A phenylalanine on a helix, flanked by an isoleucine and a lysine and followed by a long loop, marks this site on a response regulator transcription factor from Bacillaceae.

The target sequence is: MTCHPTITAGNLHLIEEARTHEEKLYVTLQVYMNSFPVKNAYLFRYSHLGYLGEGIISIKHGSLVHIRDIRDDIRSLSPIYSAIYEKKAKYCSGIEYFKQITSRYVSPPHVNSFIVVPITFYSVTIGYICTDEFEENLHVDNQLLVNFTEFGQAVGKILQKSLGPEENELLSPRELEVVRRVSWGESTKEMADAMNISEATIHQYVKSVMKKLKVQNRAHAVAELFRRGLLT

The starting design, an 81-residue helical minibinder, is: NKHVKELEELLELFAKKAKEFEDSENLKTLAEKYDNMIALFLEEARKKLSEKGEDEETEKQLDDLEEKWQNLKDKYIRRKQ

Folding the sequences together gives this model.
């Protein structure tokens, strides 16, 4: 079957109209599970400052389960780290899957693979969805992974305030643009002209980025953002 | 031999992971996952040997690895119980 679900304007409206952040997250997982041939979904917040994946909720066997006891440093979880850095859905199976199992929790014995779907806003990954049970006869191919990636992109803007770290941890679109232009070698004057803002405002964005990343100069900020997958 | 190398890697990985586990129920679940995967790898490897004709050395390696897995599982699961 070549059914490759996509998110529609109507599905996005369901998420947007939810009354609370918690409800938005739940409706997002419902839309996800209705859009893809999956049997469960685990939703995580991602904090760039600490490389921390934090569980929020899951839907499995038709039931909502809170999963805030799941906390992972994603640097030790290569497929999740790759998905966050590349901003693309990833499939993990075989030996590589077994490398990801941690002592803090173990999925049921029949589970031997998973997909991670990054939730992205602009060029920032703010969370991710993991799925480890699929409808039978599902073949994971590149097109399905593209469709998962597009889902994460489509919902990322809606979920920014529901998933995003506290304001002091998340780079704004303007902050990210400024650092991207720094990585291209633009001067403060060039950036100010390109973005139609003052040089003083550029300095404020750079200062804010360095404070958020706890770095001392622009070169360190650029390098750190590449290391964390916030620049590509 | 691809199947032999994969099985060896799984056994080494289990031994490393098992040392990190404090919860006996989680360790039993981990061992069951490995049981399932190792059984699948052994079945596939033995089927290919049957199809391609007998390789006595590879067949013995698979038997030795299966025995090594049982011993390794007993080392970590029985001691904890």

Nothing here is measured in a lab: every structure and every effect is a computer prediction. Residues numbered 94 and above belong to the target, and all lower numbers below refer to the binder. The binder's first two helices meet Ile95, Phe98 and Lys99 on the target helix and reach along the loop from Ile101 to Val111. Each variant is made from the best design so far, called the baseline.

We begin with Glu20→Met, Phe21→Tyr, Lys33→Arg and Tyr34→Phe. Glu20 grazes Ser103, Phe21 lies against the target loop, and Tyr34 rests on Phe98. Lys33, on helix 2, hydrogen-bonds to Tyr97, Ser107 and the backbone of Pro108 and Val111. This variant gives a large loss of predicted affinity. No reliable pose emerges; possibly arginine's broad tip cannot fit where lysine's small one does.

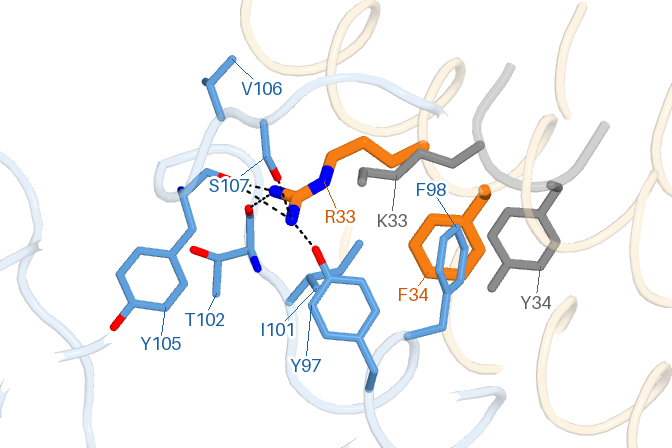
Lys33→Arg and Tyr34→Phe, with old side chains gray, new ones orange, and target residues, including Tyr97, Phe98 and Ser107, blue. The close-ups each come from a single predicted structure, whose polar contacts are dashed; the text follows the consensus of the predictions, so the two can differ.

Consider Leu13→Asp, Lys17→Gln, Glu20→Lys and Tyr34→Ile. Leu13 and Tyr34 touch Phe98, Glu20 brushes Ser103, and Lys17, on helix 1, hydrogen-bonds to the backbone of Lys99 and Ile101. Relative to the baseline, predicted affinity is sharply lowered. The binder cannot be placed with confidence, and a carboxylate against the nonpolar Phe98 ring is one likely cost.

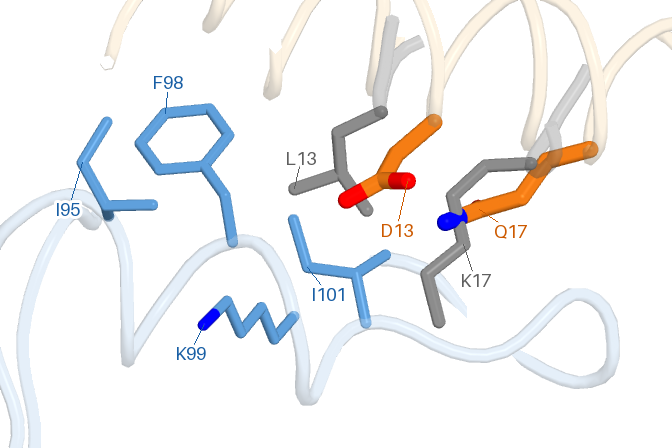
Lys17→Gln and Leu13→Asp laid onto the earlier pose, near target Phe98, Lys99 and Ile101.

The binder is changed by Glu20→Asp, Phe21→Tyr, Tyr34→Phe and Tyr76→Glu. Glu20 just reaches Ser103, Phe21 in the binder's loop covers Thr102, Ser103 and Val106, and Tyr34 meets Phe98; Tyr76 on helix 3 has no steady partner. What follows for predicted binding is enhancement, and this becomes the baseline. Asp20 makes a backbone hydrogen bond to Ser103, Tyr21 bonds to the Thr102 backbone, and Phe34 stays on Phe98. The new bonds may steady the loop, though no substitution is isolated. Since Tyr21 and Phe34 are tolerated here, suspicion for the first variant falls on Met20 or Arg33.

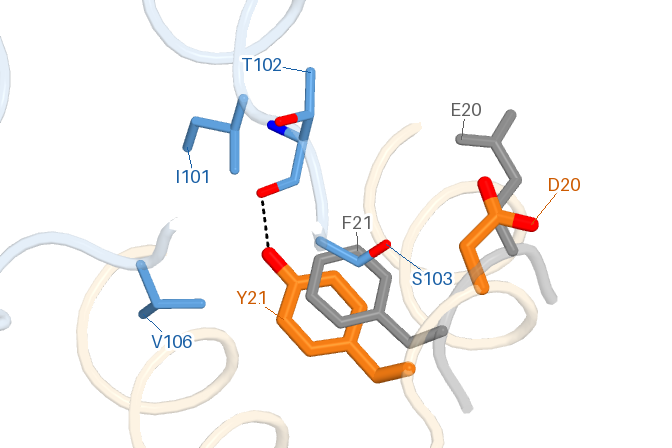
Phe21→Tyr and Glu20→Asp beside target Thr102, Ser103 and Val106.

Next come Glu9→Gln, Leu13→Arg, Lys33→Ser and Phe41→Gln. Glu9 forms a salt bridge with Lys99, Leu13 touches Phe98 and Lys99, Lys33 holds the loop, and Phe41 meets Ile95. It seems from the prediction that this variant binds far less strongly than the baseline. Its pose is uncertain, but serine is probably too short for lysine's bonds, and Arg13 may repel Lys99.

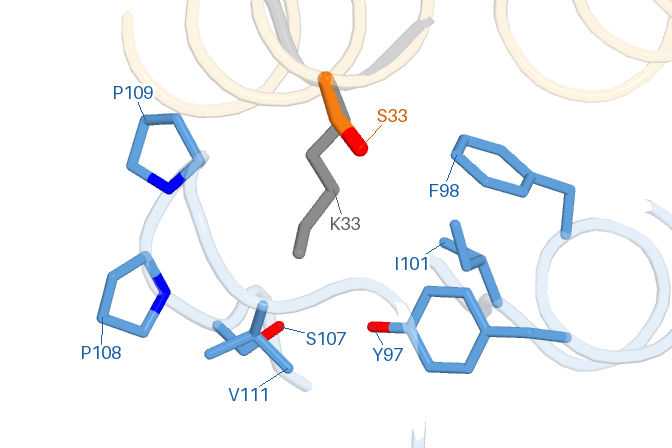
Lys33→Ser laid onto the earlier pose, among target Tyr97, Ser107, Pro108 and Val111.

Leu10→Asn, Leu30→Phe, Phe34→Asp and Asn36→Leu alter residues touching Ile95 (Leu10), Phe98 (Leu10 and Phe34), Ile101 (Leu30) and, faintly, Pro109 (Asn36). When it comes to this set, modelled binding gets much worse. No dependable complex results, plausibly because polar side chains replace the nonpolar cover of Phe98.

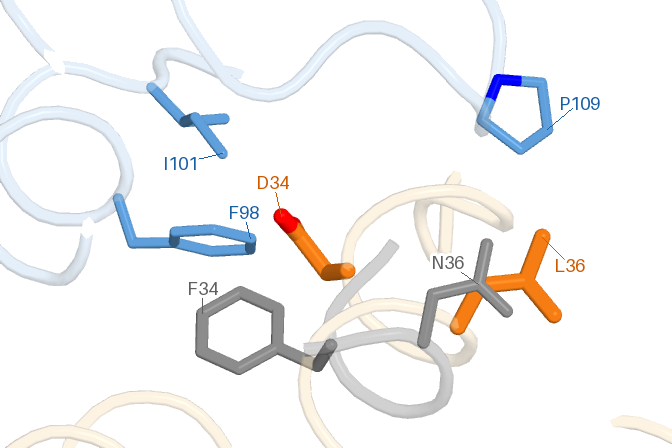
Asn36→Leu and Phe34→Asp laid onto the earlier pose, with target Phe98 and Pro109.

Take Glu6→Ser, Glu9→Gln, Leu10→Trp and Lys17→Glu, all on helix 1. Glu6, Glu9 and Leu10 touch Ile95, while Glu9 and Lys17 engage Lys99. The result is a large predicted affinity loss, with no trustworthy pose. Glutamate cannot donate lysine's hydrogen bonds, and tryptophan may be too bulky.

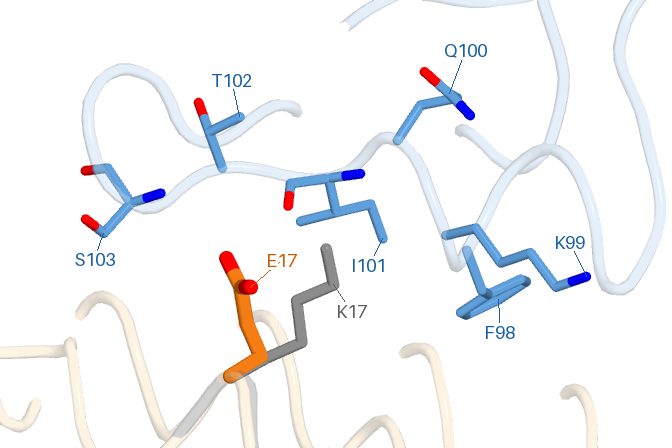
Lys17→Glu laid onto the earlier pose, beside target Lys99 and Ile101.

Consider Glu6→Gln, Tyr21→His, Leu30→Gln and Asn36→Asp, whose original residues contact Ile95, Thr102, Ile101 and, lightly, Pro109, respectively. Computed affinity falls far below the baseline. The complex is too uncertain to read, though polar glutamine may suit the greasy Ile101 poorly.

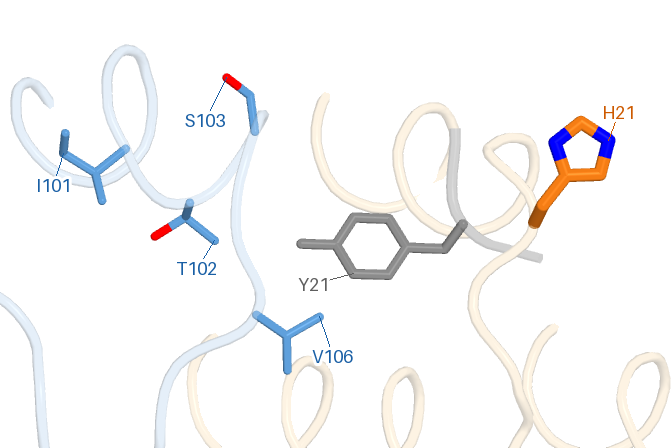
Tyr21→His beside target Thr102 and Ser103.

The binder is changed by Glu6→Arg, Asp20→Ser, Asn26→Ser and Glu32→Asp, at residues meeting Ile95, Ser103, Val106 and Pro109, in that order. Severe impairment of predicted binding follows. Arg6 and Asp32 keep their partners, but Ser20 loses the hydrogen bond and Ser26 scarcely reaches Val106. A looser hold on the loop may be responsible.

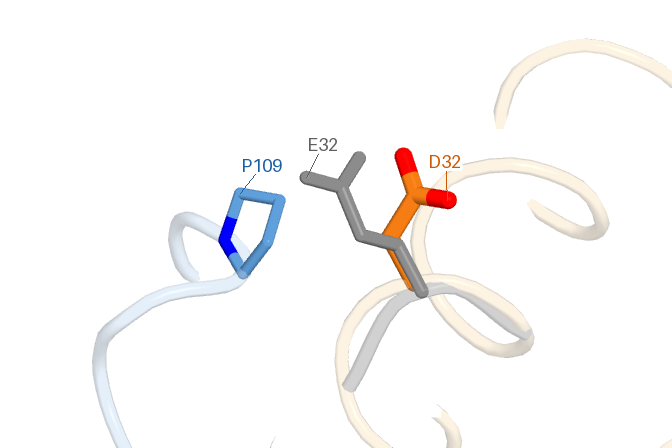
Glu32→Asp beside target Pro109.

In Glu6→Gly, Leu10→Ile, Asp20→Glu and Lys33→Glu, the first two positions lie against Ile95 and the others hydrogen-bond to the loop. This variant seems, by computation, to bind much less strongly than the baseline. It finds no convincing pose; a negative charge among the oxygens that accept Lys33's hydrogen bonds is a likely reason.

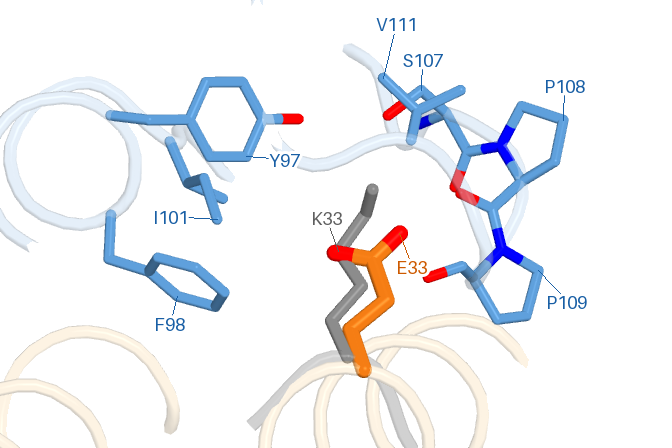
Lys33→Glu laid onto the earlier pose, among target Tyr97, Ser107, Pro108 and Val111.

Now for Leu10→Phe, Asp20→Asn, Asn26→Leu and Phe34→Leu. Leu10 and Phe34 share Phe98, Asp20 bonds to Ser103, and Asn26 touches Val106. Predicted binding gets far worse. The new nonpolar residues keep these partners, and Phe10 adds Gly94, but the bonds from position 20 to Ser103 and from Lys33 to Tyr97 disappear. Reshaping the packing around Phe98 may disturb nearby polar contacts.

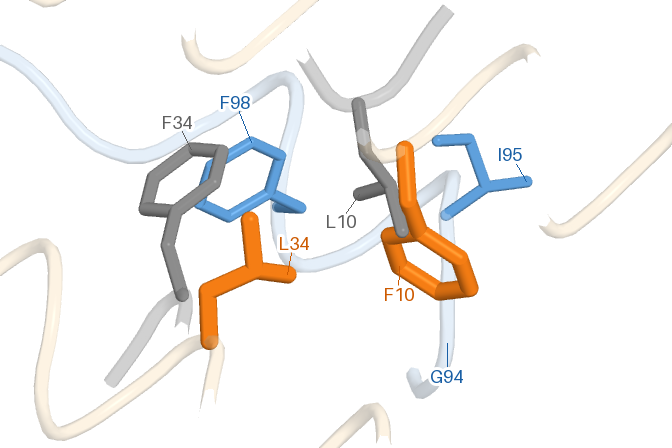
Leu10→Phe and Phe34→Leu with target Gly94, Ile95 and Phe98.

Leu10→Ser, Leu13→Ile, Lys17→Gln and Glu32→Gln replace the leucines on Phe98, the lysine bonded to Lys99 and Ile101, and the glutamate on Pro109. The variant shows a large loss in expected affinity. Gln17 still finds backbone partners and Gln32 keeps Pro109, but neither Ser10 nor Ile13 lies against Phe98, and Glu6 and Phe41 leave Ile95. Uncovering this nonpolar patch probably matters.

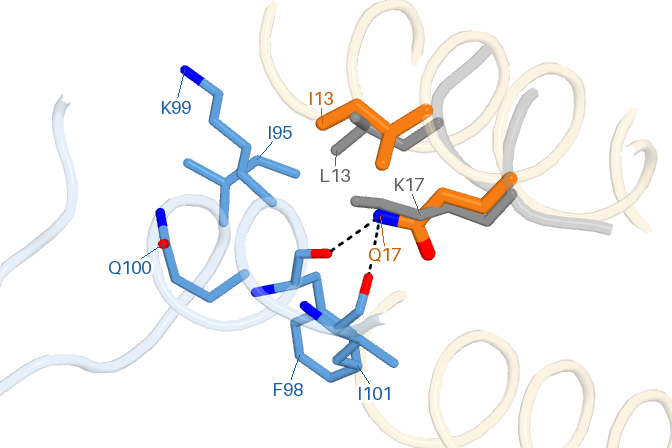
Lys17→Gln and Leu13→Ile with target Ile95, Phe98, Lys99 and Ile101.

Consider Lys17→Glu, Asp20→Lys, Lys33→Arg and Glu59→Lys. The first three positions hydrogen-bond to the target, while Glu59 makes no lasting contact. Modelled affinity is greatly lowered against the baseline. No pose is reliable, perhaps because both backbone-binding lysines go at once.

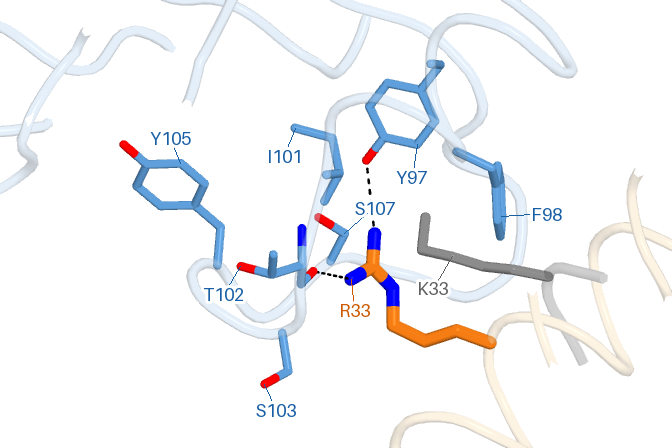
Lys33→Arg near target Tyr97, Phe98 and Ser107.

The binder is changed by Leu13→Ile, Ala39→Pro, Phe41→Ile and Gln70→Glu. Leu13 touches Phe98 and Lys99, Phe41 touches Ile95, and the others have no steady partner. Predicted binding is enhanced, making this the new baseline. Ile13 keeps leucine's partners and adds Ile95, which Ile41 releases, while Tyr21 loses its Thr102 bond. Isoleucine may fit well when Leu10 and Lys17 remain, unlike in its earlier appearance. Still, the contacts do not fully explain the gain, especially with a proline entering helix 2.

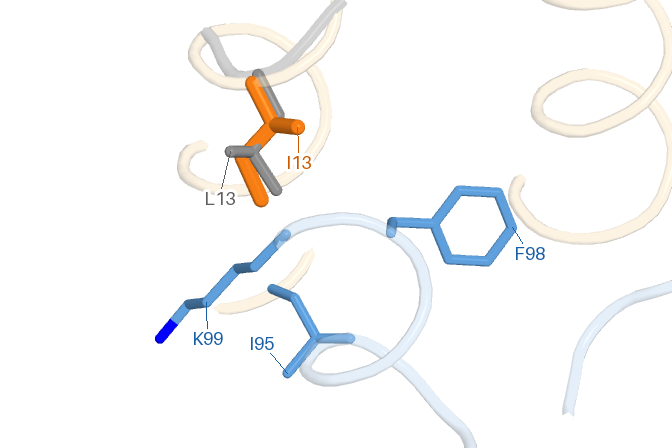
Leu13→Ile with target Ile95, Phe98 and Lys99.

Asn26→Asp, Lys33→Arg, Phe34→Leu and Met37→Arg all fall on helix 2, where Asn26 meets Val106, Lys33 holds the loop, and Phe34 and Met37 cover Phe98. It seems this variant binds far less strongly in the model. Its placement is unresolved; arginine may suit neither Lys33's niche nor the Phe98 surface.

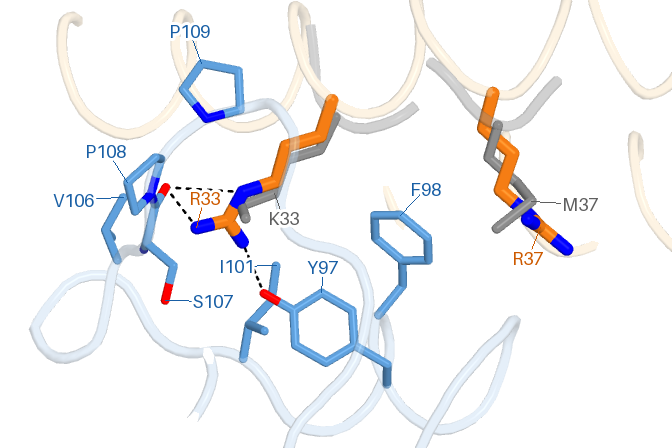
Lys33→Arg and Met37→Arg near target Tyr97, Phe98 and Pro109.

Now take Glu9→Gln, Ile13→Gln, Thr29→Ile and Phe34→Met. Glu9 pairs with Lys99, Ile13 and Phe34 touch Phe98, and Thr29 spans Val106 and Pro109. Here computed binding gets much worse. Ile29 and Met34 keep their partners, but Gln13 leaves Ile95, the salt bridge goes, and the Asp20–Ser103 and Lys33–Tyr97 bonds break. New bonds from Lys17 and Tyr21 apparently cannot compensate.

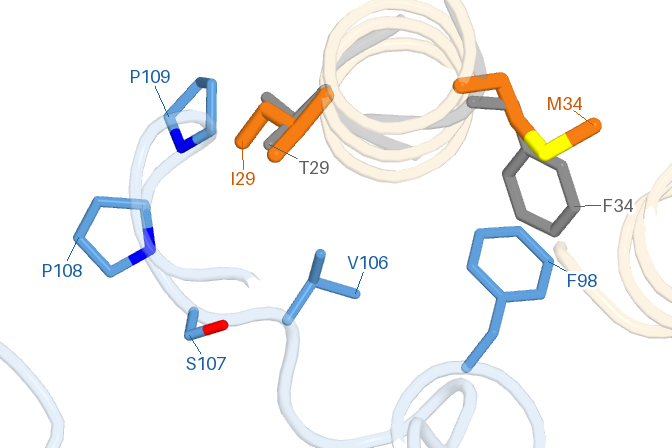
Thr29→Ile and Phe34→Met with target Phe98, Val106 and Pro109.

Another variant carries Glu6→Asp, Ile13→Thr, Lys17→Leu and Glu32→Ile. Glu6 skims Ile95, Ile13 sits on the target helix, Lys17 bonds to backbone, and Glu32 meets Pro109. A large predicted affinity loss results. Thr13 hardly reaches Phe98, and Leu17 rests on Ile101 and Thr102 without hydrogen bonds, suggesting that packing alone cannot replace lysine.

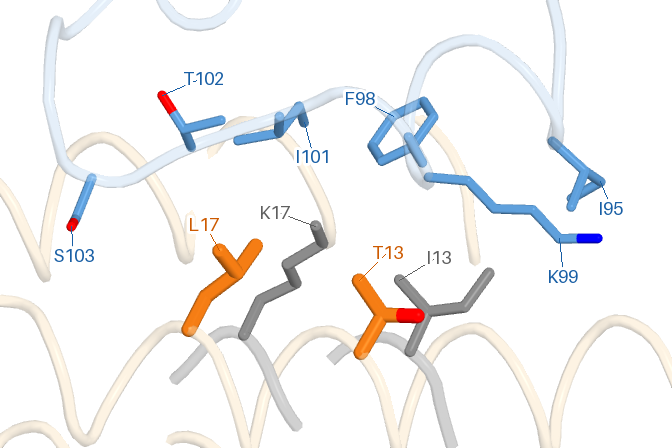
Lys17→Leu and Ile13→Thr with target Phe98, Lys99, Ile101 and Thr102.

Consider Glu6→Phe, Leu30→Ala, Glu32→Pro and Asn36→Thr. Glu6 grazes Ile95, Leu30 touches Ile101, Glu32 touches Pro109, and Asn36 bonds to the Pro109 backbone. Expected affinity is lowered steeply relative to the baseline. Phe6 settles on Gly94 and Ile95, but Thr36 only leans on Pro109, and the Glu9 salt bridge and Asp20 bond vanish. These losses, perhaps with helix strain from Pro32, may outweigh the added packing.

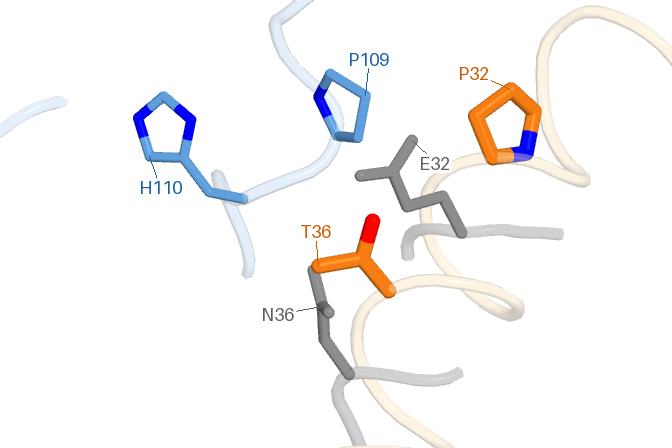
Asn36→Thr and Glu32→Pro beside target Pro109 and His110.

The best design overall, predicted to bind far better than the start, therefore carries Leu13→Ile, Glu20→Asp, Phe21→Tyr, Tyr34→Phe, Ala39→Pro, Phe41→Ile, Gln70→Glu and Tyr76→Glu.

Its sequence is: NKHVKELEELLEIFAKKAKDYEDSENLKTLAEKFDNMIPLILEEARKKLSEKGEDEETEKQLDDLEEKWENLKDKEIRRKQ

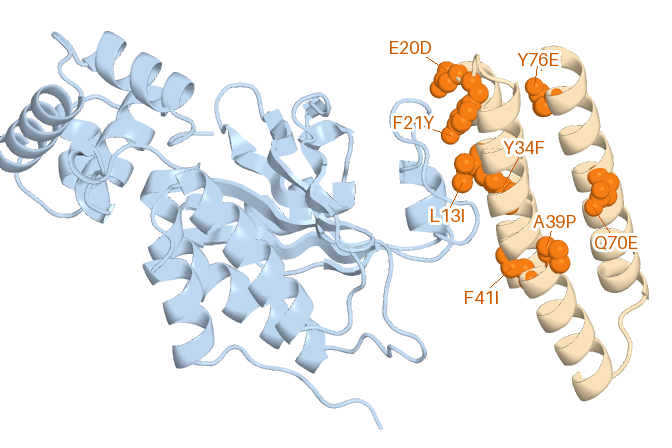
The final complex, with the target pale blue, the binder pale orange, and side chains that differ from the start as orange spheres.

Because substitutions always come in groups, the lessons for single positions are inferences. The predictions favor nonpolar cover for the target's Ile95 and Phe98, supplied by binder Leu10, Ile13, Phe34 and Met37, with Leu30 on Ile101. They favor lysines at 17 and 33 as long hydrogen-bond donors to target backbone, and an acidic Glu9 opposite Lys99. Along the target loop, they favor Asp20 and Tyr21 at Ser103, Asn26 at Val106, and Asn36 at Pro109. They argue against polar or charged groups on the Phe98 patch, against replacing either lysine (even with arginine at 33), and against trading hydrogen bonds for extra bulk.